# Side-chain replacements in a nanobody designed against an SCP2 domain-containing protein

The target was an SCP2 domain-containing protein from Triparma.

Target sequence: MSNVDAIFLKIKEALISSNGAKLTRKFPGSCKFIVDCKGSTKILRISLKAKPIVVETGGDAEEKSDLVVTCSDDTFVKLFDGSLKPQQAFVKKLIKIKGKMSLAMKLQAVVKGVRMYGTRAKL

Starting nanobody, numbered sequentially along the chain: QVQLQESGGGSVQAGGSLRLSCVASGSISSILSTDWYRQAPGKQRELVAGINIFGDTDYGDFVKGRFTISRDNAKNTVYLQMDSLKPEDTAVYYCAALVLEGGEFGPEYWGHGTQVTVSS

Folding the sequences together gives this model.
Amino acid sequence: MSNVDAIFLKIKEALISSNGAKLTRKFPGSCKFIVDCKGSTKILRISLKAKPIVVETGGDAEEKSDLVVTCSDDTFVKLFDGSLKPQQAFVKKLIKIKGKMSLAMKLQAVVKGVRMYGTRAKL
Amino acid sequence: QVQLQESGGGSVQAGGSLRLSCVASGSISSILSTDWYRQAPGKQRELVAGINIFGDTDYGDFVKGRFTISRDNAKNTVYLQMDSLKPEDTAVYYCAALVLEGGEFGPEYWGHGTQVTVSS
Repeated sequence: MSNVDAIFLKIKEALISSNGAKLTRKFPGSCKFIVDCKGSTKILRISLKAKPIVVETGGDAEEKSDLVVTCSDDTFVKLFDGSLKPQQAFVKKLIKIKGKMSLAMKLQAVVKGVRMYGTRAKL
Repeated sequence: QVQLQESGGGSVQAGGSLRLSCVASGSISSILSTDWYRQAPGKQRELVAGINIFGDTDYGDFVKGRFTISRDNAKNTVYLQMDSLKPEDTAVYYCAALVLEGGEFGPEYWGHGTQVTVSS
């Protein structure tokens, strides 16, 4: 299992958990992560405005996303371990963001919440 | 603080053109992107076009090449050139700016909007 696959699983677990509603309310929209894994591509699709919510791996051309984030696997790992902030990644061109840029503010709050979920699971 | 003011709206016949302007003032060096949205009565606000600090642009699917977003940094102005206008383009058009604050995305600033009316 790659580090990207492990993070995708962590995102799904956090968002469907009993406490996931807090994260869901912070981002009333849809997002697609497109991660370049050294020549292959891994995709995570998230819609927190859907009922039920969508958190699925793989490419599905039928659903448009409000926000699309593209980056390398190394950048993706750093965003979710907290060593790189989303704004810094954007300014340094380590991520490309397309769509409703106003949602980027809300997405960064969800990323922080997902990161904290794994830390608290032992408690 | 950033203030945004739209202008250039008005009434036009179908097939016509309008150029909207969004003039930014205040702490404009902190702007990361400027977007145009529109909202027709009874509908949700939707993205029309956006331009970021790198000059990358994005368009709503309904634009289909009819609109062009551009920026004049000397005038602190973002333009939306709207060609081949249709009655379905009738809406209030808003500019919005996402800024950098405290090493984070946000806050977001909005103009008052400008009305575009396209008659058949």

All structures and effects described here were predicted by computation and assessed at the interface, not measured.

## 1. E108Y in CDR3

Replacing E108 with tyrosine lowered predicted affinity. The glutamate had rested against target S102, a helix residue, and formed a hydrogen bond with it. The tyrosine design could not be placed reliably, so the fate of that contact was unknown, and the starting design remained the baseline.

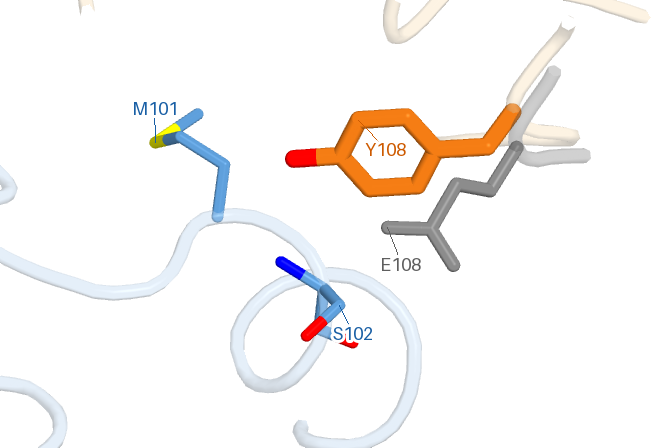
Close-up of E108Y near target M101 and S102, with the old side chain in gray, the new one in orange and target residues in blue. In every panel, a dashed line is a polar contact in that particular model; the text goes by what most predictions agree on, which may be fewer bonds.

## 2. F54E in CDR2

The predicted effect of F54E was negative, and it was not kept. The phenylalanine had covered target F90, V91 and K93. No trustworthy binding mode emerged with glutamate, but a negative charge may have been costly beside the nonpolar F90 and V91, even with a lysine nearby.

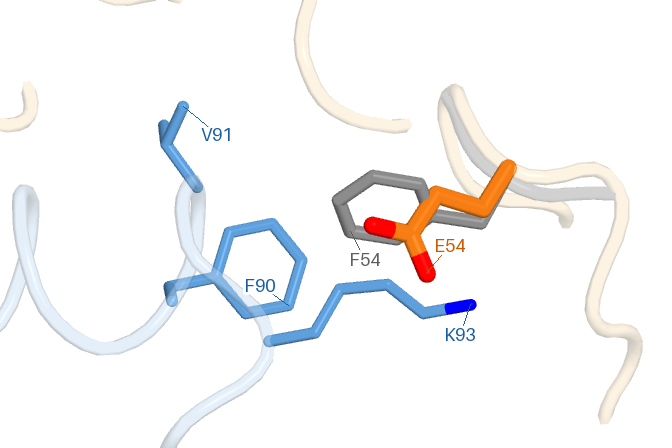
F54E laid onto the earlier design's pose, with target F90, V91 and K93.

## 3. L100S in CDR3

L100S greatly improved predicted binding and became the baseline. Serine lay against target Q87, as leucine had, and binder I53 gained a contact with target F90. A small polar side chain plausibly suited the glutamine better and left the loop more room, although these modest changes did not fully explain so large a gain.

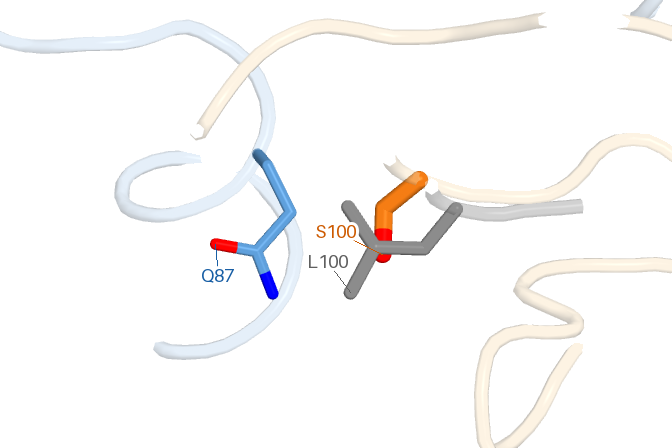
Close-up of L100S beside target Q87.

## 4. F54Q in CDR2

F54Q was predicted to be helpful and joined L100S in the baseline. Glutamine gave up the ring's contacts with target V91 and K93, but stayed against F90 and formed hydrogen bonds to the backbone of F90, I95 and I97, the last two in a strand. Binder N52 also bonded to the I97 backbone and reached target M101, while binder I53 reached V91. In exchange, binder D58 lost its contact with target K98 and its hydrogen bond to G99, and binder E108 loosened from target S102.

Unlike glutamate, the neutral amide can donate hydrogen bonds as well as accept them, which probably made it the better partner for exposed backbone.

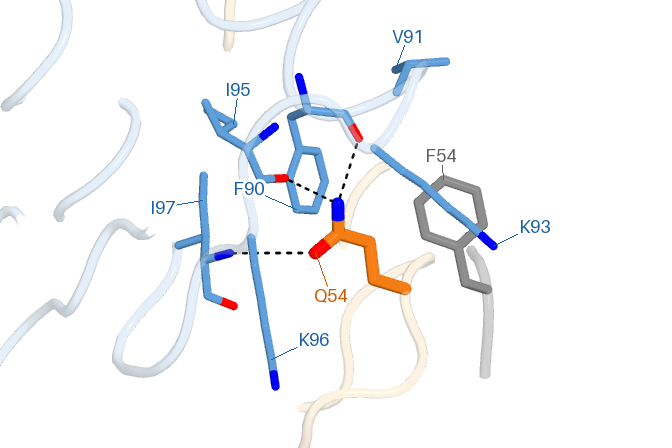
Close-up of F54Q with target F90, V91, K93, I95, K96 and I97.

## 5. E108D in CDR3

With E108D, predicted affinity was much lower, and the baseline stood. The glutamate now only grazed target S102, and the shorter aspartate left the arrangement of the complex uncertain. The loss of such a marginal contact would not by itself account for the size of the decline.

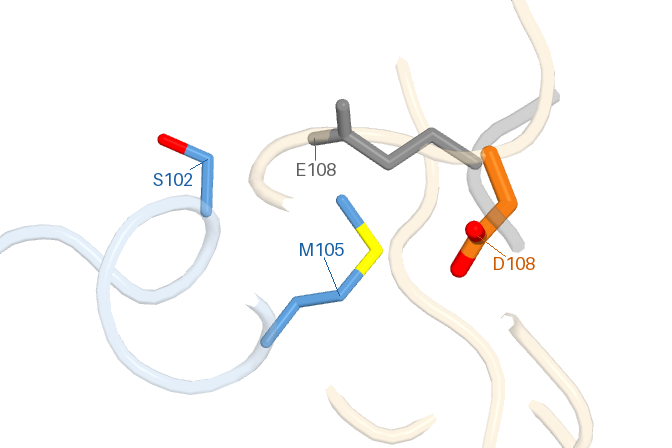
E108D laid onto the earlier design's pose, with target S102 and M105.

## 6. F105G in CDR3

F105G was predicted to be very harmful and was rejected. The phenylalanine had nestled among target P86, Q87, F90, I97, M105 and Q108, with its backbone hydrogen-bonded to Q108. Glycine merely brushed target S102 and M105, and the nanobody shifted. Binder L32 picked up target M105, but binder D56 left target K98 and binder S100 lost its hold on Q87, including a hydrogen bond. The ring appeared to anchor the whole pose.

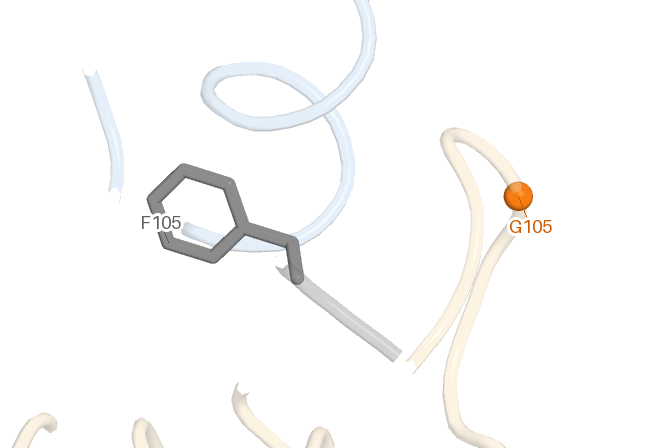
F105G with the old binder laid onto the new pose and no target residue near enough to be drawn.

## 7. F105Q in CDR3

Glutamine in place of F105 sharply reduced predicted binding and was also discarded. The position of the nanobody could not be established. A flexible polar side chain was presumably a poor substitute for the ring against target P86, F90, I97 and M105.

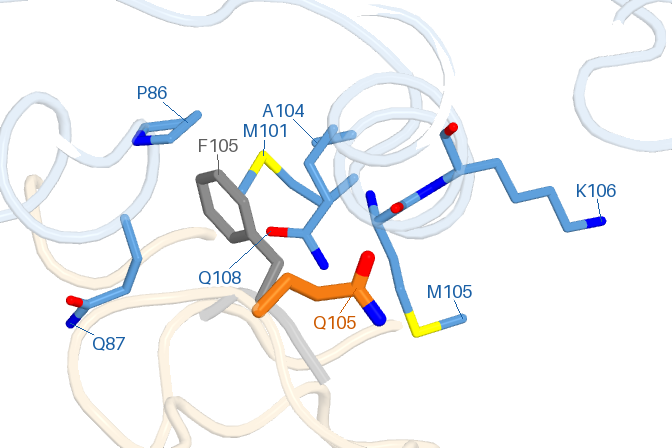
F105Q laid onto the earlier design's pose, with target P86, Q87, M101, A104, M105, K106 and Q108.

## 8. F105Y in CDR3

The F105Y design was far inferior by the score, so phenylalanine stayed. Tyrosine retained contacts with target P86, Q87, F90, M105 and Q108, but lost I97 and the backbone hydrogen bond to Q108. The added hydroxyl may have kept the ring from seating fully in this largely nonpolar pocket.

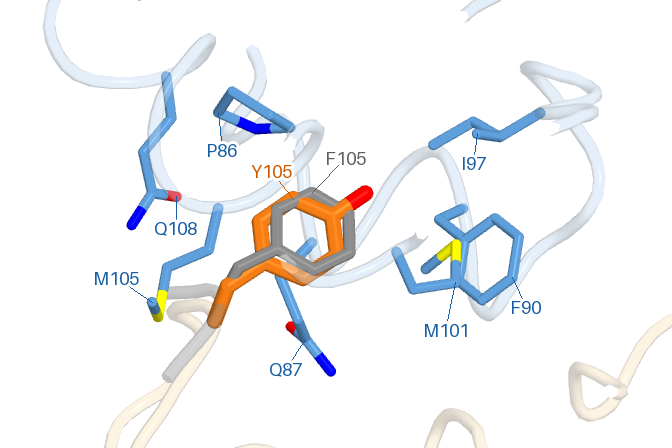
Close-up of F105Y among target P86, Q87, F90, I97, M101, M105 and Q108.

## 9. G106N in CDR3

G106N had a strongly negative predicted effect and was not adopted. Where glycine had only skimmed target M105, asparagine pressed against it and formed hydrogen bonds with target Q87 and Q108. However, the neighbouring binder F105 lost target P86 and Q87, and binder D56 lost target K98. The new bonds apparently did not compensate for disturbing the anchor, which may depend on the small size or flexibility of glycine.

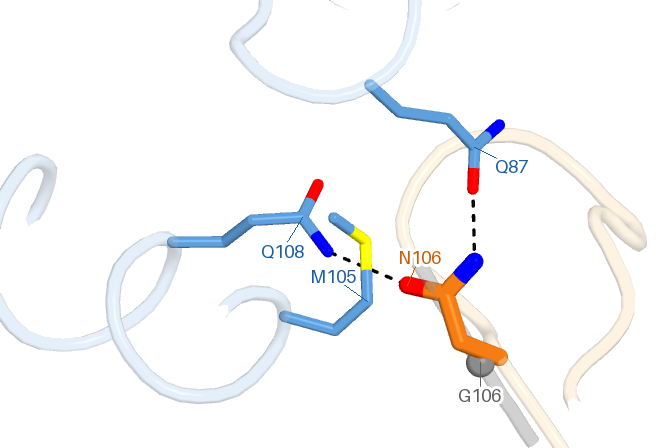
Close-up of G106N with target Q87, M105 and Q108.

## 10. G103E in CDR3

Predicted binding was essentially unchanged by G103E, and the baseline was retained. Glycine had made only glancing contact with target K85 and Q87. Glutamate formed a salt bridge with K85, a loop residue, and lay against target Q88. Binder E104 also paired with K85 and met target Q108, and binder E108 settled back onto S102.

Meanwhile, binder L98 lost target M105 and binder S100 drew back from Q87. These losses may have offset the charge pairs, which often contribute little when exposed to water.

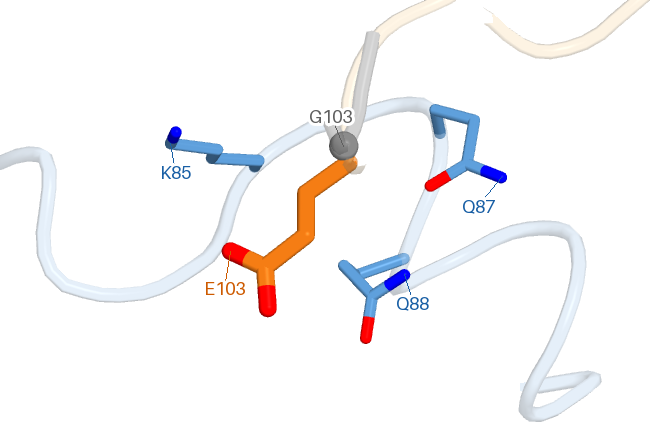
Close-up of G103E with target K85, Q87 and Q88.

## 11. L32D in CDR1

Exchanging L32 for aspartate made predicted affinity much lower, and leucine was kept. It had formed a hydrophobic contact with target F90. The aspartate design yielded no dependable model of the complex, but a short, charged side chain would be expected to fit poorly against that aromatic ring.

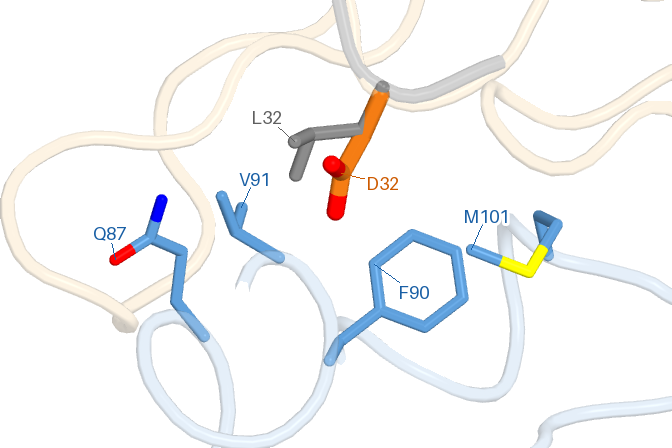
L32D laid onto the earlier design's pose, with target Q87, F90, V91 and M101.

## 12. D58S in CDR2

D58S was predicted to be harmless but offered no clear gain, so it was not carried forward. Both side chains sat against target G99, in a loop, and serine added a hydrogen bond to its backbone. Neither the charge nor the extra bond seemed to matter much here.

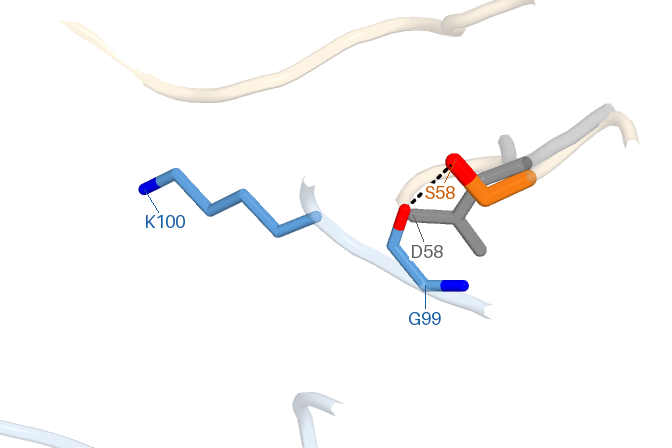
Close-up of D58S beside target G99 and K100.

## 13. F105W in CDR3

Predicted binding was greatly reduced by F105W, leaving the baseline in place. Tryptophan preserved all of the phenylalanine's contacts, including the backbone hydrogen bond to target Q108, and added target A104. The only loss was between binder D56 and target K98. The larger ring may have strained the fit, but the contacts alone did not explain the drop.

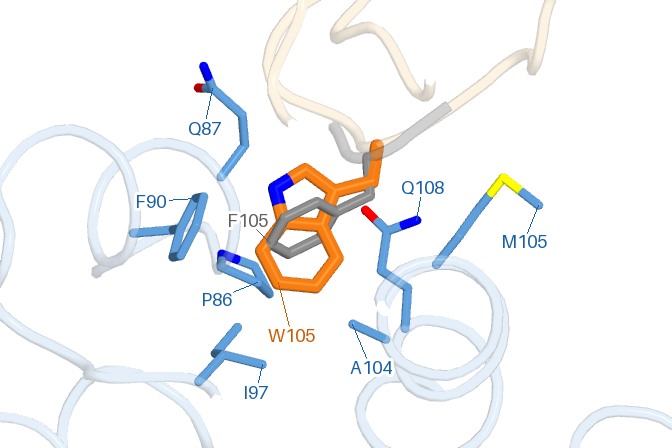
Close-up of F105W among target P86, Q87, F90, I97, A104, M105 and Q108.

## 14. L32V in CDR1

The L32V design was inferior by the score and was set aside. Valine came only faintly into contact with target F90 and M101, whereas leucine had rested firmly on F90. Binder G103 gained a main-chain hydrogen bond with target Q87, and binder F105 reached M101, without making up the deficit. Together with L32D, this suggested that the position needed both nonpolar character and sufficient reach.

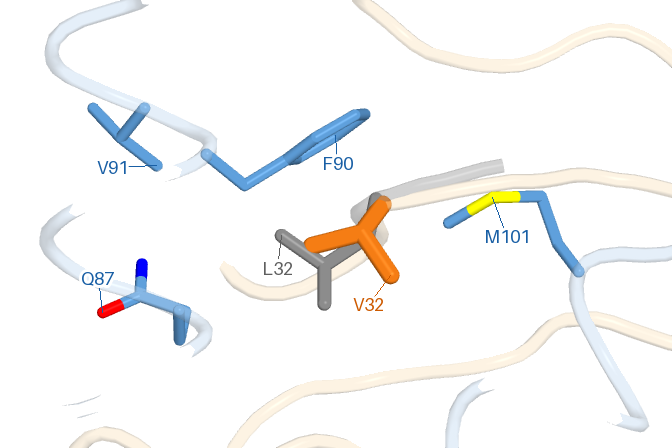
Close-up of L32V with target Q87, F90, V91 and M101.

## 15. F105I in CDR3

The predicted effect of F105I was strongly negative, and the replacement was dropped. Isoleucine lay against target M101, A104 and M105 but lost P86, Q87, F90, I97 and Q108. The nanobody moved, breaking the hydrogen bonds from binder N52 to the target I97 backbone and from binder S100 to target Q87. Hydrophobicity alone seemed insufficient, and the pocket probably required the flat shape and particular size of phenylalanine.

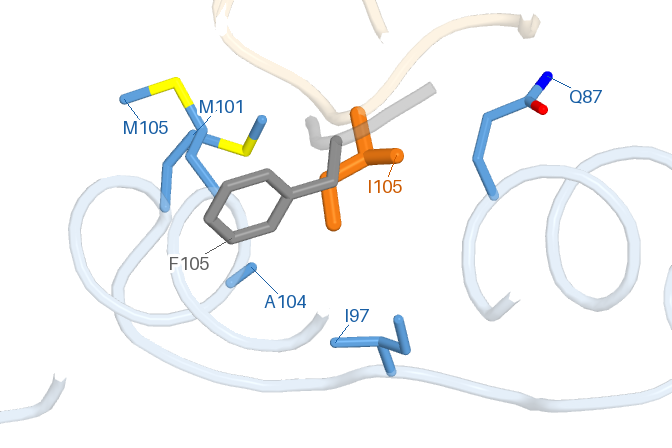
F105I with the old binder laid onto the new pose, showing target Q87, I97, M101, A104 and M105.

## 16. E108Y in CDR3

On the baseline carrying L100S+F54Q, E108Y gave higher predicted affinity and was kept. Glutamate had scarcely reached target S102, whereas tyrosine bonded to its backbone and lay across both S102 and M105. Binder D56 gained a hydrogen bond to the target G99 backbone, binder G103 formed a main-chain bond with target Q87, and binder F105 reached target M101. Binder S100 lost its hydrogen bond to Q87.

The same replacement had been predicted to be harmful in the starting design, where glutamate still bonded to S102. The intervening replacements may have both weakened that role and positioned the loop so that a long aromatic side chain could cover the helix, which the short aspartate could not do.

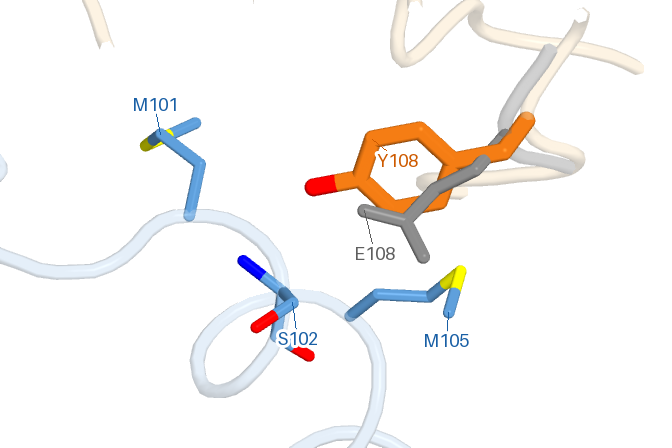
Close-up of E108Y with target M101, S102 and M105.

## 17. I53Y in CDR2

I53Y left predicted binding about the same and was not retained. Tyrosine contacted target F90 and V91 just as isoleucine had. This site appeared to accept either large side chain, with no evident benefit from the ring or its hydroxyl.

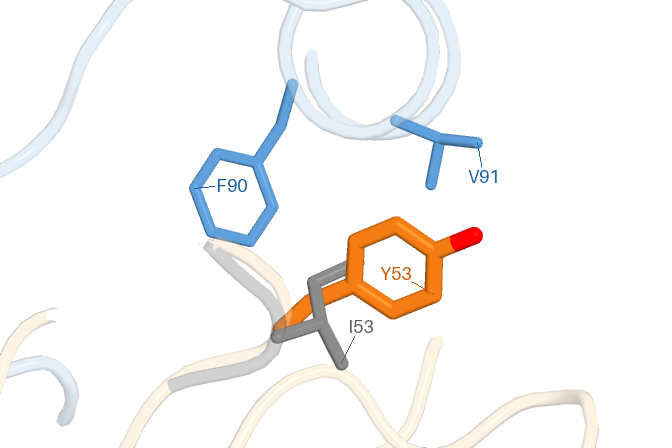
Close-up of I53Y against target F90 and V91.

## What the target favored

The best design carried L100S+F54Q+E108Y. Its predicted binding was greatly improved over the start, and its interface was modelled with confidence.

Final sequence: QVQLQESGGGSVQAGGSLRLSCVASGSISSILSTDWYRQAPGKQRELVAGINIQGDTDYGDFVKGRFTISRDNAKNTVYLQMDSLKPEDTAVYYCAALVSEGGEFGPYYWGHGTQVTVSS

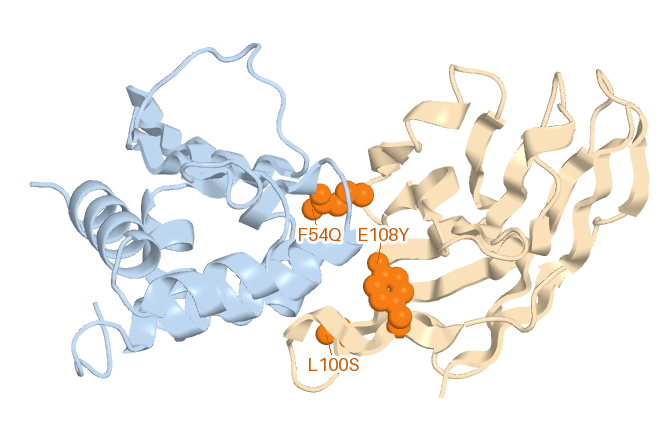
The whole final complex, with the target in pale blue, the binder in pale orange and the side chains that differ from the start as orange spheres.

The predictions favored an interface built around binder F105, seated among target P86, Q87, F90, I97, M101, A104, M105 and Q108. Smaller, polar, aliphatic and larger aromatic alternatives all fared much worse. Target F90 was best served by nonpolar side chains of adequate reach, with leucine at binder position 32 and isoleucine or tyrosine at 53.

Around this core, the models preferred glutamine at binder position 54 to bond with the target backbone, and a small polar serine at 100 beside target Q87. Tyrosine at binder position 108 was favored over target S102 and M105, but only with the other two replacements present.

The predictions argued against acidic residues at binder positions 32 and 54, shortening the side chain at 32 or 108, and replacing the glycine at 106 with asparagine. Extra polar contacts from binder positions 58 and 103 brought no clear benefit. New hydrogen bonds appeared worthwhile only when the phenylalanine anchor stayed in place.